Designing a minibinder against a Planctomycetota NUDIX hydrolase

The most distinctive residue at this site was a lone arginine, a positive charge in a stretch of surface crowded with glutamates. It belonged to our target, a NUDIX hydrolase from Planctomycetota. Every structure and every effect on binding described here was predicted by computation, not measured.

The target sequence was: MFVTDAAPLPYRIAVLCYLYDQDDRLLLLHRAKSPNAGLYSPIGGKLEVELGEGPHQCAVREIMEETGLEIPIDQVHLFGMVSERAYEGETHWLIFLFEVRQRIDPSRITTYEFDEGTLEWIDVDAVEQLPIPRTDREILWPNVRKHRGGFFSIHIECDTDPMSWSIHESSAD

The starting binder, 72 residues long, was: GYTRKFRLAFLQFKHDLRMDKVRAKYAGAAFAKAGGTDPELLKTYQDRLQAVVDLVKNSQALRDEIAYARSQ

Folding the sequences together gives this model.
Amino acid sequence: MFVTDAAPLPYRIAVLCYLYDQDDRLLLLHRAKSPNAGLYSPIGGKLEVELGEGPHQCAVREIMEETGLEIPIDQVHLFGMVSERAYEGETHWLIFLFEVRQRIDPSRITTYEFDEGTLEWIDVDAVEQLPIPRTDREILWPNVRKHRGGFFSIHIECDTDPMSWSIHESSAD
Amino acid sequence: GYTRKFRLAFLQFKHDLRMDKVRAKYAGAAFAKAGGTDPELLKTYQDRLQAVVDLVKNSQALRDEIAYARSQ
């Protein structure tokens, strides 16, 4: 045997949720656990595929689980779809990006510290200064800012240096 | 459940129970953060705890119906 095929990478589905307050601060999770300990990311998580969960249902659920906020499903806006090939060389991702249509009063969140990390409200102009994942810094966060209220679809080749990406849909509000 | 017919319904009950437990946890935290004396927050917490109890009872009733159907 001269060459063996690599095992296929798993393909997973997730959501990321962008919540803003009245001062245009973004809610981020400062992660306490591996992987990505010490990095900031939006709240979110994987779809419960065994239940046939839809992306909107997942966004509402993850927001409830991670903040205690009960956001009506018609208040989550799908503003992005991201496919990531071979993230960290380990996983393909299909990620749905949601924003909440209403501004969130920070006092509605009663618990900011969890085993997974700490929720923090971050000025949108300061996000680039935080330790955030490379894909967020180089690709996702700029596009999230640009397409707020609108929609974009992007594919990212994560396991290359430099990473490459292509926008397939783009509309600004 | 023991058949595909009931598997999704049972998974949905487990999901609903998990979510009601989360809601009760946040209601309890809000009540505690307010000093543990606010009667409106206490009632909210008690209602969330009751919702959890009710779902546990409903889950048991569903399990009993499945067991009965299987025995026929």
């Amino acid at each position: 045997m001269f060459v063996t095929d690599a095992a296929p990478l798993p393909y997973r589905i997730a959501v990321l949720c962008y919540l803003y307050d009245q001062d245009d601060r973004l809610l981020l999770l400062h992660r306490a656990k591996s992987p990505n300990a010490g990095l900031y990311s939006p709240i979110g998580g994987k779809l419960e595929v065994e239940l046939g969960e839809g992306p909107h249902q997942c966004a509402v659920r993850e927001i409830m689980e991670e903040t205690g906020l009960e956001i009506p499903i018609d208040q989550v806006h799908l503003f992005g779809m991201v496919s990531e090939r071979a993230y960290e060389g380990e996983t393909h991702w299909l990620i749905f990006l949601f924003e909440v249509r209403q501004r969130i009063d920070p006092s509605r969140i009663t618990t900011y510290e969890f085993d997974e990390g700490t929720l923090e409200w971050i000025d949108v102009d300061a996000v680039e200064q935080l330790p955030i994942p490379r894909t967020d810094r180089e690709i996702l966060w700029p596009n999230v800012r640009k397409h707020r209220g609108g929609f974009f679809s992007i594919h990212i080749e994560c396991d290359t240096d430099p990473m490459s990406w292509s926008i397939h849909e783009s509309s600004a509000d | 459940g023991y058949t595909r017919k009931f598997r999704l319904a049972f998974l949905q009950f487990k999901h609903d129970l998990r979510m009601d437990k989360v809601r009760a946890k946040y209601a309890g935290a809000a009540f505690a953060k307010a000093g543990g004396t606010d009667p409106e927050l206490l009632k909210t917490y008690q209602d969330r705890l009751q919702a959890v109890v009710d779902l546990v009872k409903n889950s048991q009733a569903l399990r009993d119906e499945i067991a009965y159907a299987r025995s026929q």

That arginine was the target's R61, on a helix with M64 and E65. The starting binder laid its first helix across this region. At one end, its L8, L11 and H15 gathered around target L51. In the middle, its R18 formed salt bridges with target E48 and E65, while M19, V22 and R23 covered target M64. Farther along, binder Y26 rested on target E65, T67 and G68, and binder K33 reached T110. Binder R23, and R48 from the second helix, paired with target E70.

A script chose the mutations, all of them in the binder. Each variant was built on the best design so far, the parent, and compared with it.

1. L11E, in the first helix, was computed to be favorable. The leucine had rested against target L51, and the glutamate kept that contact, as its short hydrocarbon stem allows. It also brought a negative charge near target E50, which would ordinarily be a cost, so the contacts did not explain the gain. This variant became the parent.

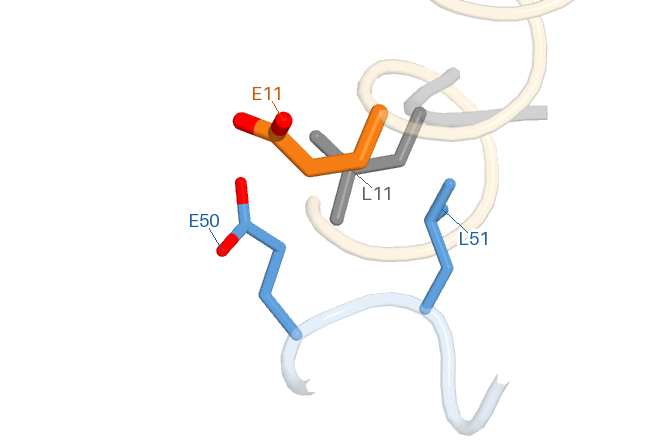
Binder mutation L11E beside target E50 and L51, with the old side chain gray, the new one orange and the target's residues blue, as in all the close-ups. Only one of the repeated predictions is pictured each time, with dashes for its possible hydrogen bonds; some don't hold up in repeat predictions, and the text doesn't count them.

2. With R23E/Y26R/R48E, the modelled interface deteriorated sharply, and the binder could no longer be placed reliably. In the parent, binder R23 had lain against target M64, and binder R48 had paired with target E70. Binder Y26 had covered target E65, T67 and G68 and donated a hydrogen bond to the E65 backbone. Reversing two charges near an acidic surface and removing an aromatic ring were all plausible causes, but they could not be separated. The parent stayed.

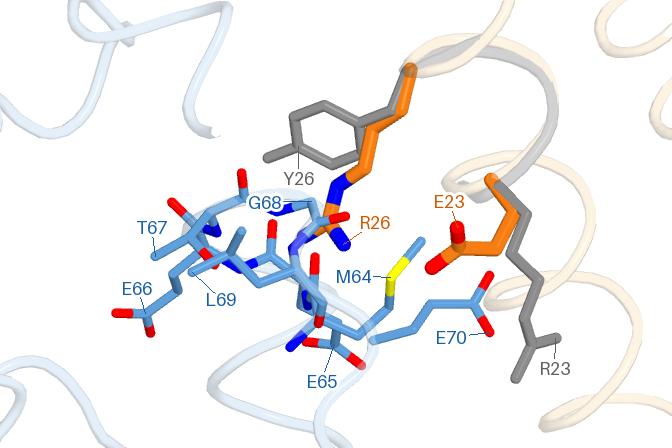
Y26R and R23E, laid onto the parent's pose, with target residues M64 through E70.

3. E11D/R18H/R23K was expected to hurt badly, and it too left the binder's position uncertain. These first-helix changes looked mild on paper, but each shortened a side chain that had touched the target: E11 at L51, R23 at M64, and R18 at E48 and E65. Histidine has less reach than arginine and is mostly neutral, so the salt bridges of R18 were a likely casualty, although this variant did not isolate them. None of the changes was kept.

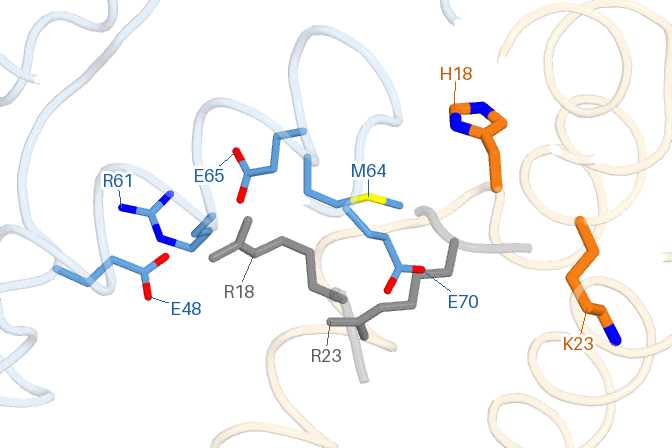
R18H and R23K, laid onto the parent's pose, with target E48, R61, M64, E65 and E70.

4. L8Y/Q12H/M19K, again in the first helix, was computed to be strongly unfavorable and yielded no trustworthy placement. Binder L8 had leaned on target L51, Q12 had only grazed it, and M19 had spread over target R61, M64 and E65. A lysine at 19 would put a positive charge beside R61, where an uncharged, greasy chain had been, and a tyrosine at 8 might crowd L51. Either could have contributed, and the parent was retained.

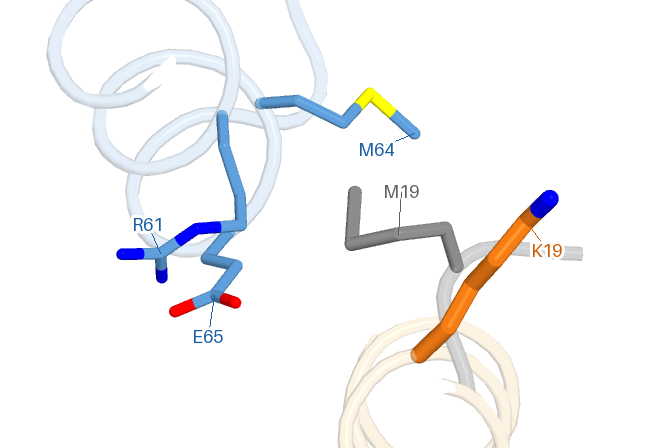
M19K with target R61, M64 and E65.

5. The modelled interface improved with H15R/Y26F. Binder H15 had touched target L51 and R61. The longer arginine kept those contacts and reached on to form salt bridges with target E48 and E53. It sat near the positive charge of R61, but the surrounding glutamates presumably offset that repulsion. At 26, phenylalanine still covered target E65, T67 and G68, though without a hydroxyl it gave up the backbone hydrogen bond. The bridge from binder R48 to target E70 also disappeared. The new salt bridges were the likeliest source of the gain, but the mutations came as a pair, and both were carried forward.

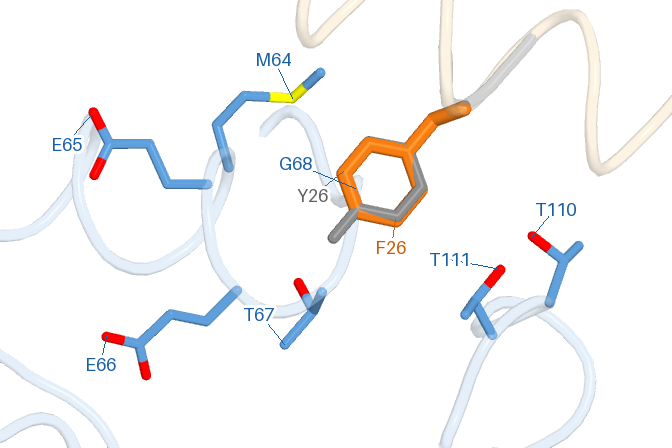
Y26F with target M64 through G68, T110 and T111.

6. R15L/R18E/M19Q, in the middle of the first helix, was expected to hurt. Leucine at 15 still touched target E48, L51 and R61, but it could form no salt bridges and no longer reached E53. Glutamate at 18 had no lasting contact with the target, and glutamine at 19 kept R61 and M64 but let go of E65. Elsewhere, binder R23 settled against target E70, and binder K33 left T110. Taking positive charge away from the glutamate cluster probably accounted for much of the loss. The parent stood.

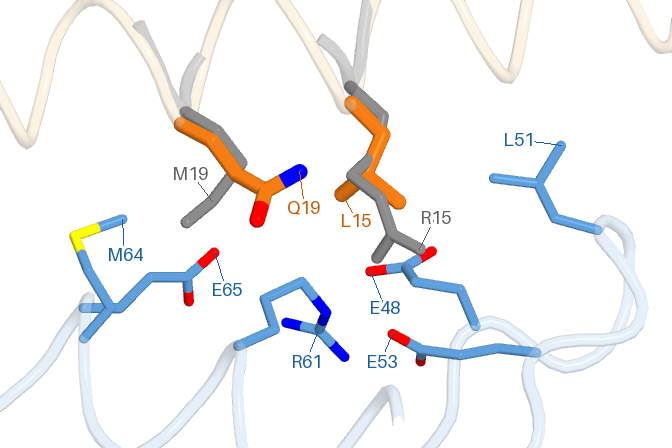
R15L and M19Q with target E48, L51, E53, R61, M64 and E65.

7. F31L was computed to be about neutral. This position lay in the first helix, but neither the phenylalanine nor the leucine made a persistent contact with the target. Exchanging one hydrophobic side chain for another away from the interface apparently mattered little, and the parent kept F31.

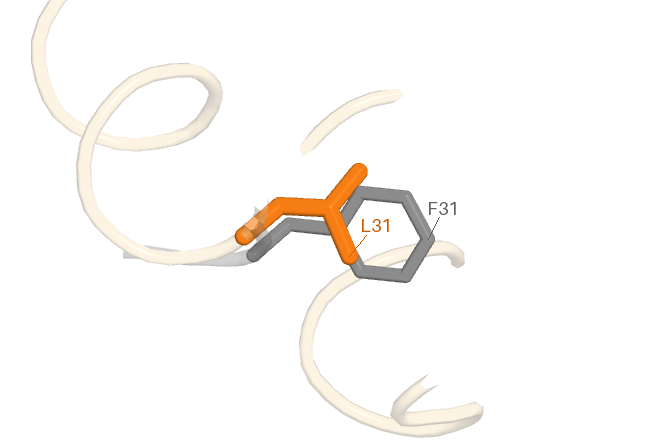
F31L, with no target residue near enough to be drawn.

8. E11L/V22K/K33N, spread along the first helix, was expected to help. Position 11 returned to leucine and stayed against target L51. Binder V22 had only brushed target M64 and E65, whereas the longer lysine lay along E65 and hydrogen-bonded to its backbone. At 33, asparagine replaced a simple contact with target T110 with a hydrogen bond to that residue's backbone. Binder F26 also picked up target M64, while binder L8 slipped off L51. The new backbone bonds offered a reasonable explanation, though no single mutation could take the credit. All three entered the new parent, so the glutamate from variant 1 was not essential.

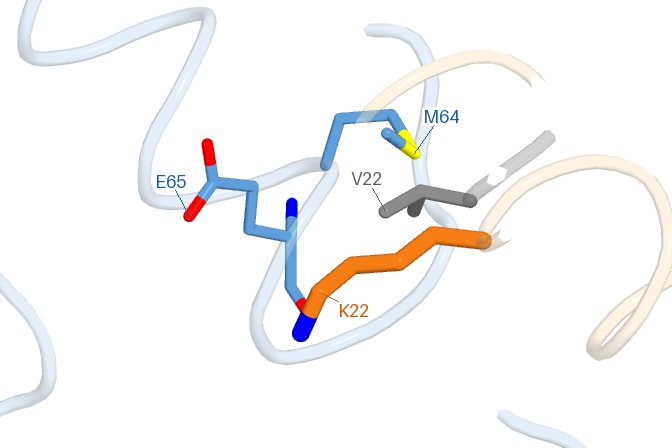
V22K with target M64 and E65.

9. M19L left the modelled interface about as good as before. Leucine covered the same target residues as methionine had, R61, M64 and E65, although binder F26 lost its contact with M64. This central position seemed to accept either medium-sized hydrophobic side chain, which fitted the poorer results of the variants carrying lysine or glutamine there. The parent kept M19.

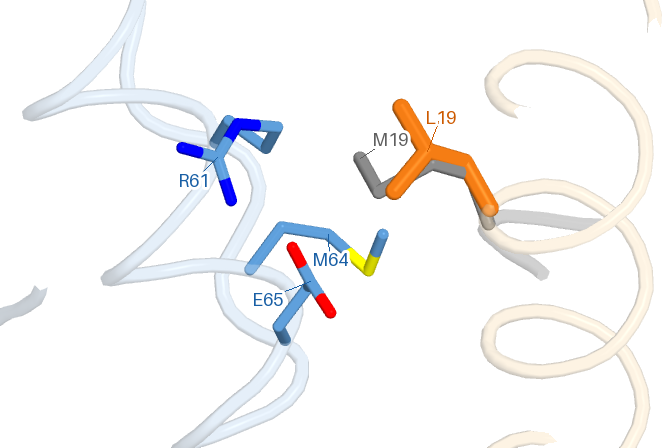
M19L with target R61, M64 and E65.

10. F26M, on its own, was computed to be highly unfavorable. The phenylalanine ring had spanned target M64, E65, T67 and G68, where the helix gave way to a loop, and methionine held on to G68 alone. Farther along the first helix, binder N33 lost its hydrogen bond to target T110. Glycine leaves its backbone exposed, and a broad, flat ring can cover such a surface better than a thin, flexible chain. Since both tyrosine and phenylalanine had served here, the inference was that shape mattered as well as hydrophobicity. F26 stayed.

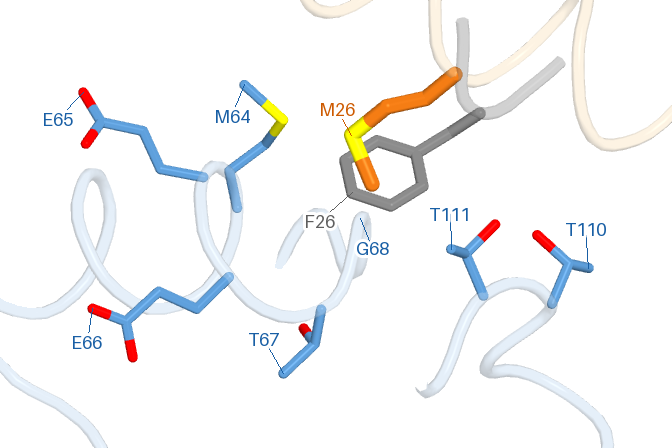
F26M with target M64 through G68, T110 and T111.

11. R15T/K22V was expected to hurt severely, and no dependable binding arrangement emerged. Threonine was too short, and lacked the charge, to replace the bridges from binder R15 to target E48 and E53. Valine could not supply the hydrogen bond from binder K22 to the target E65 backbone. Earlier parents had managed with V22, which cast more suspicion on position 15, but the two losses may have compounded each other. Both mutations were dropped.

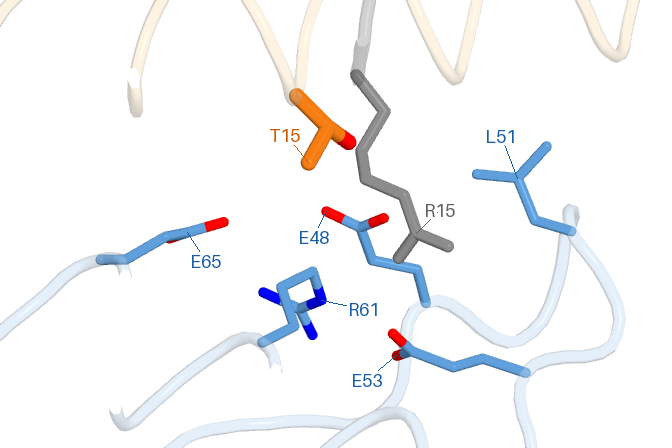
R15T, laid onto the parent's pose, with target E48, L51, E53, R61 and E65.

12. For K57R, the computed effect was negligible. The position was in the binder's second helix, and neither side chain engaged the target in any sustained way. The swap also preserved the positive charge, so there was little reason for a change. The parent kept K57.

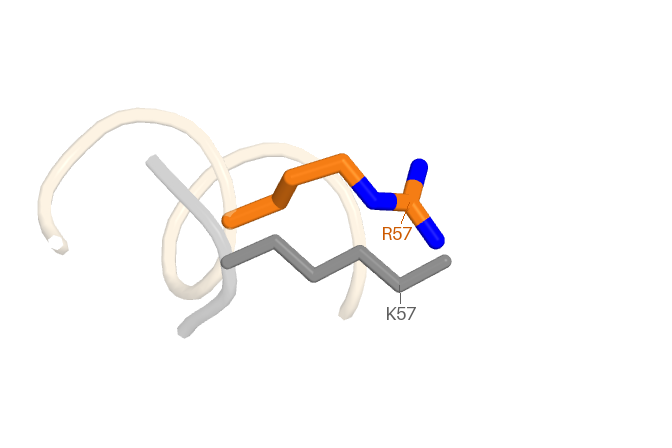
K57R, with no target residue within drawing range.

13. R15W alone made the modelled interface deteriorate greatly. Tryptophan still lay against target E48 and L51, but it lost the salt bridges to E48 and E53, along with all contact with E53 and R61. This single mutation was the clearest evidence for arginine at 15. Lost charge may not have been the whole story, because histidine had supported the early parents and the leucine variant had suffered less. The bulky, rigid ring probably also fitted poorly. R15 was retained.

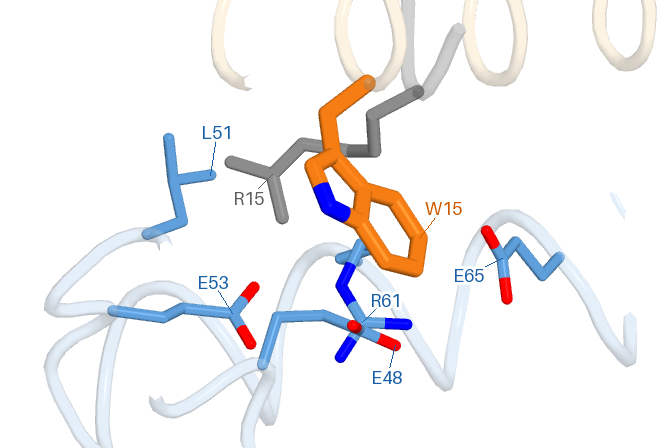
R15W with target E48, L51, E53, R61 and E65.

14. The pair R18V/K22R was computed to be very unfavorable. Valine at 18 only skimmed target E65, where arginine had bridged both E48 and E65. Arginine at 22 preserved the hydrogen bond to the E65 backbone but lay less closely against that residue than lysine had. Binder R15 traded its bridge with target E53 for one with E65, as though filling the vacancy. Losing R18 was the more likely cause, in line with variants 3 and 6, although that position was never changed alone. The parent was unchanged.

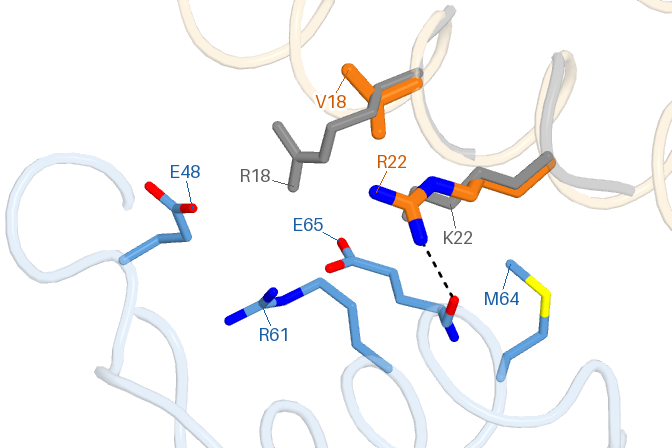
K22R and R18V with target E48, R61, M64 and E65.

15. With F6Q, near the start of the first helix, the modelled interface improved. Neither phenylalanine nor glutamine had a stable contact with the target, but nearby binder L8 regained its contact with target L51. A polar side chain may have let this end of the helix settle differently, though direct contacts did not account for the result. The mutation was kept.

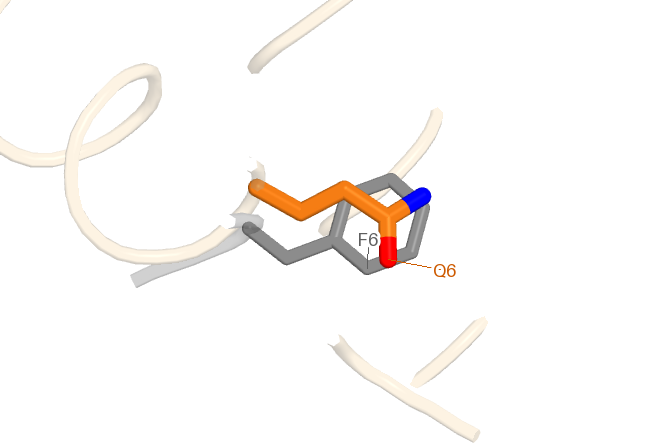
F6Q, with no target residue lying close enough to be shown.

Variant 15 was the best design overall. It carried F6Q/H15R/V22K/Y26F/K33N relative to the start, and its interface was predicted with confidence and computed to be far more favorable than the original one.

Its sequence was: GYTRKQRLAFLQFKRDLRMDKKRAKFAGAAFANAGGTDPELLKTYQDRLQAVVDLVKNSQALRDEIAYARSQ

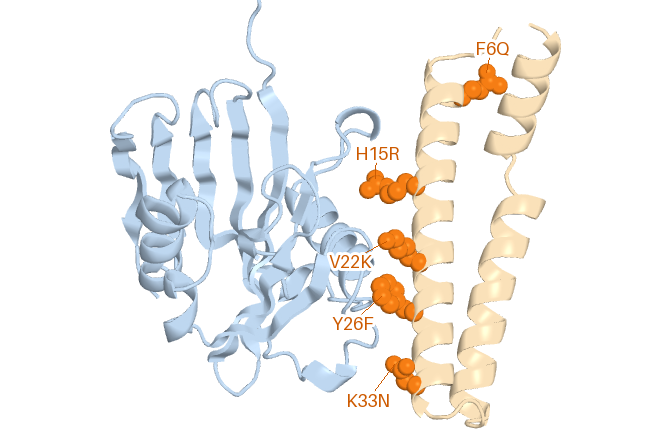
The whole final complex, with the target pale blue, the binder pale orange and the side chains that differ from the start shown as orange spheres.

So what did this target want from a binder? The predictions favored a helix with long, positively charged side chains facing the glutamates. Binder R15 bridged target E48 and E53, and binder R18 bridged E48 and E65, both despite the nearness of target R61. They also favored a flat aromatic ring at 26, over target M64, E65, T67 and G68, and a medium-sized hydrophobic residue at 19, either methionine or leucine.

Around that core, the best model had binder L8 and L11 against target L51, and binder R23 against M64 and paired with E70. Binder K22 and N33 hydrogen-bonded to the backbone of target E65 and T110, respectively, although their benefit was seen only in combination. Glutamine was preferred to phenylalanine at 6, while the conservative swaps at 31 and 57 made little difference.

The predictions argued most directly against tryptophan at 15 and methionine at 26. With less certainty, because the mutations came in groups, they disfavored short or acidic replacements for the interface arginines and polar or charged residues at 19. Above all, they favored keeping the arginines at 15 and 18 and the ring at 26.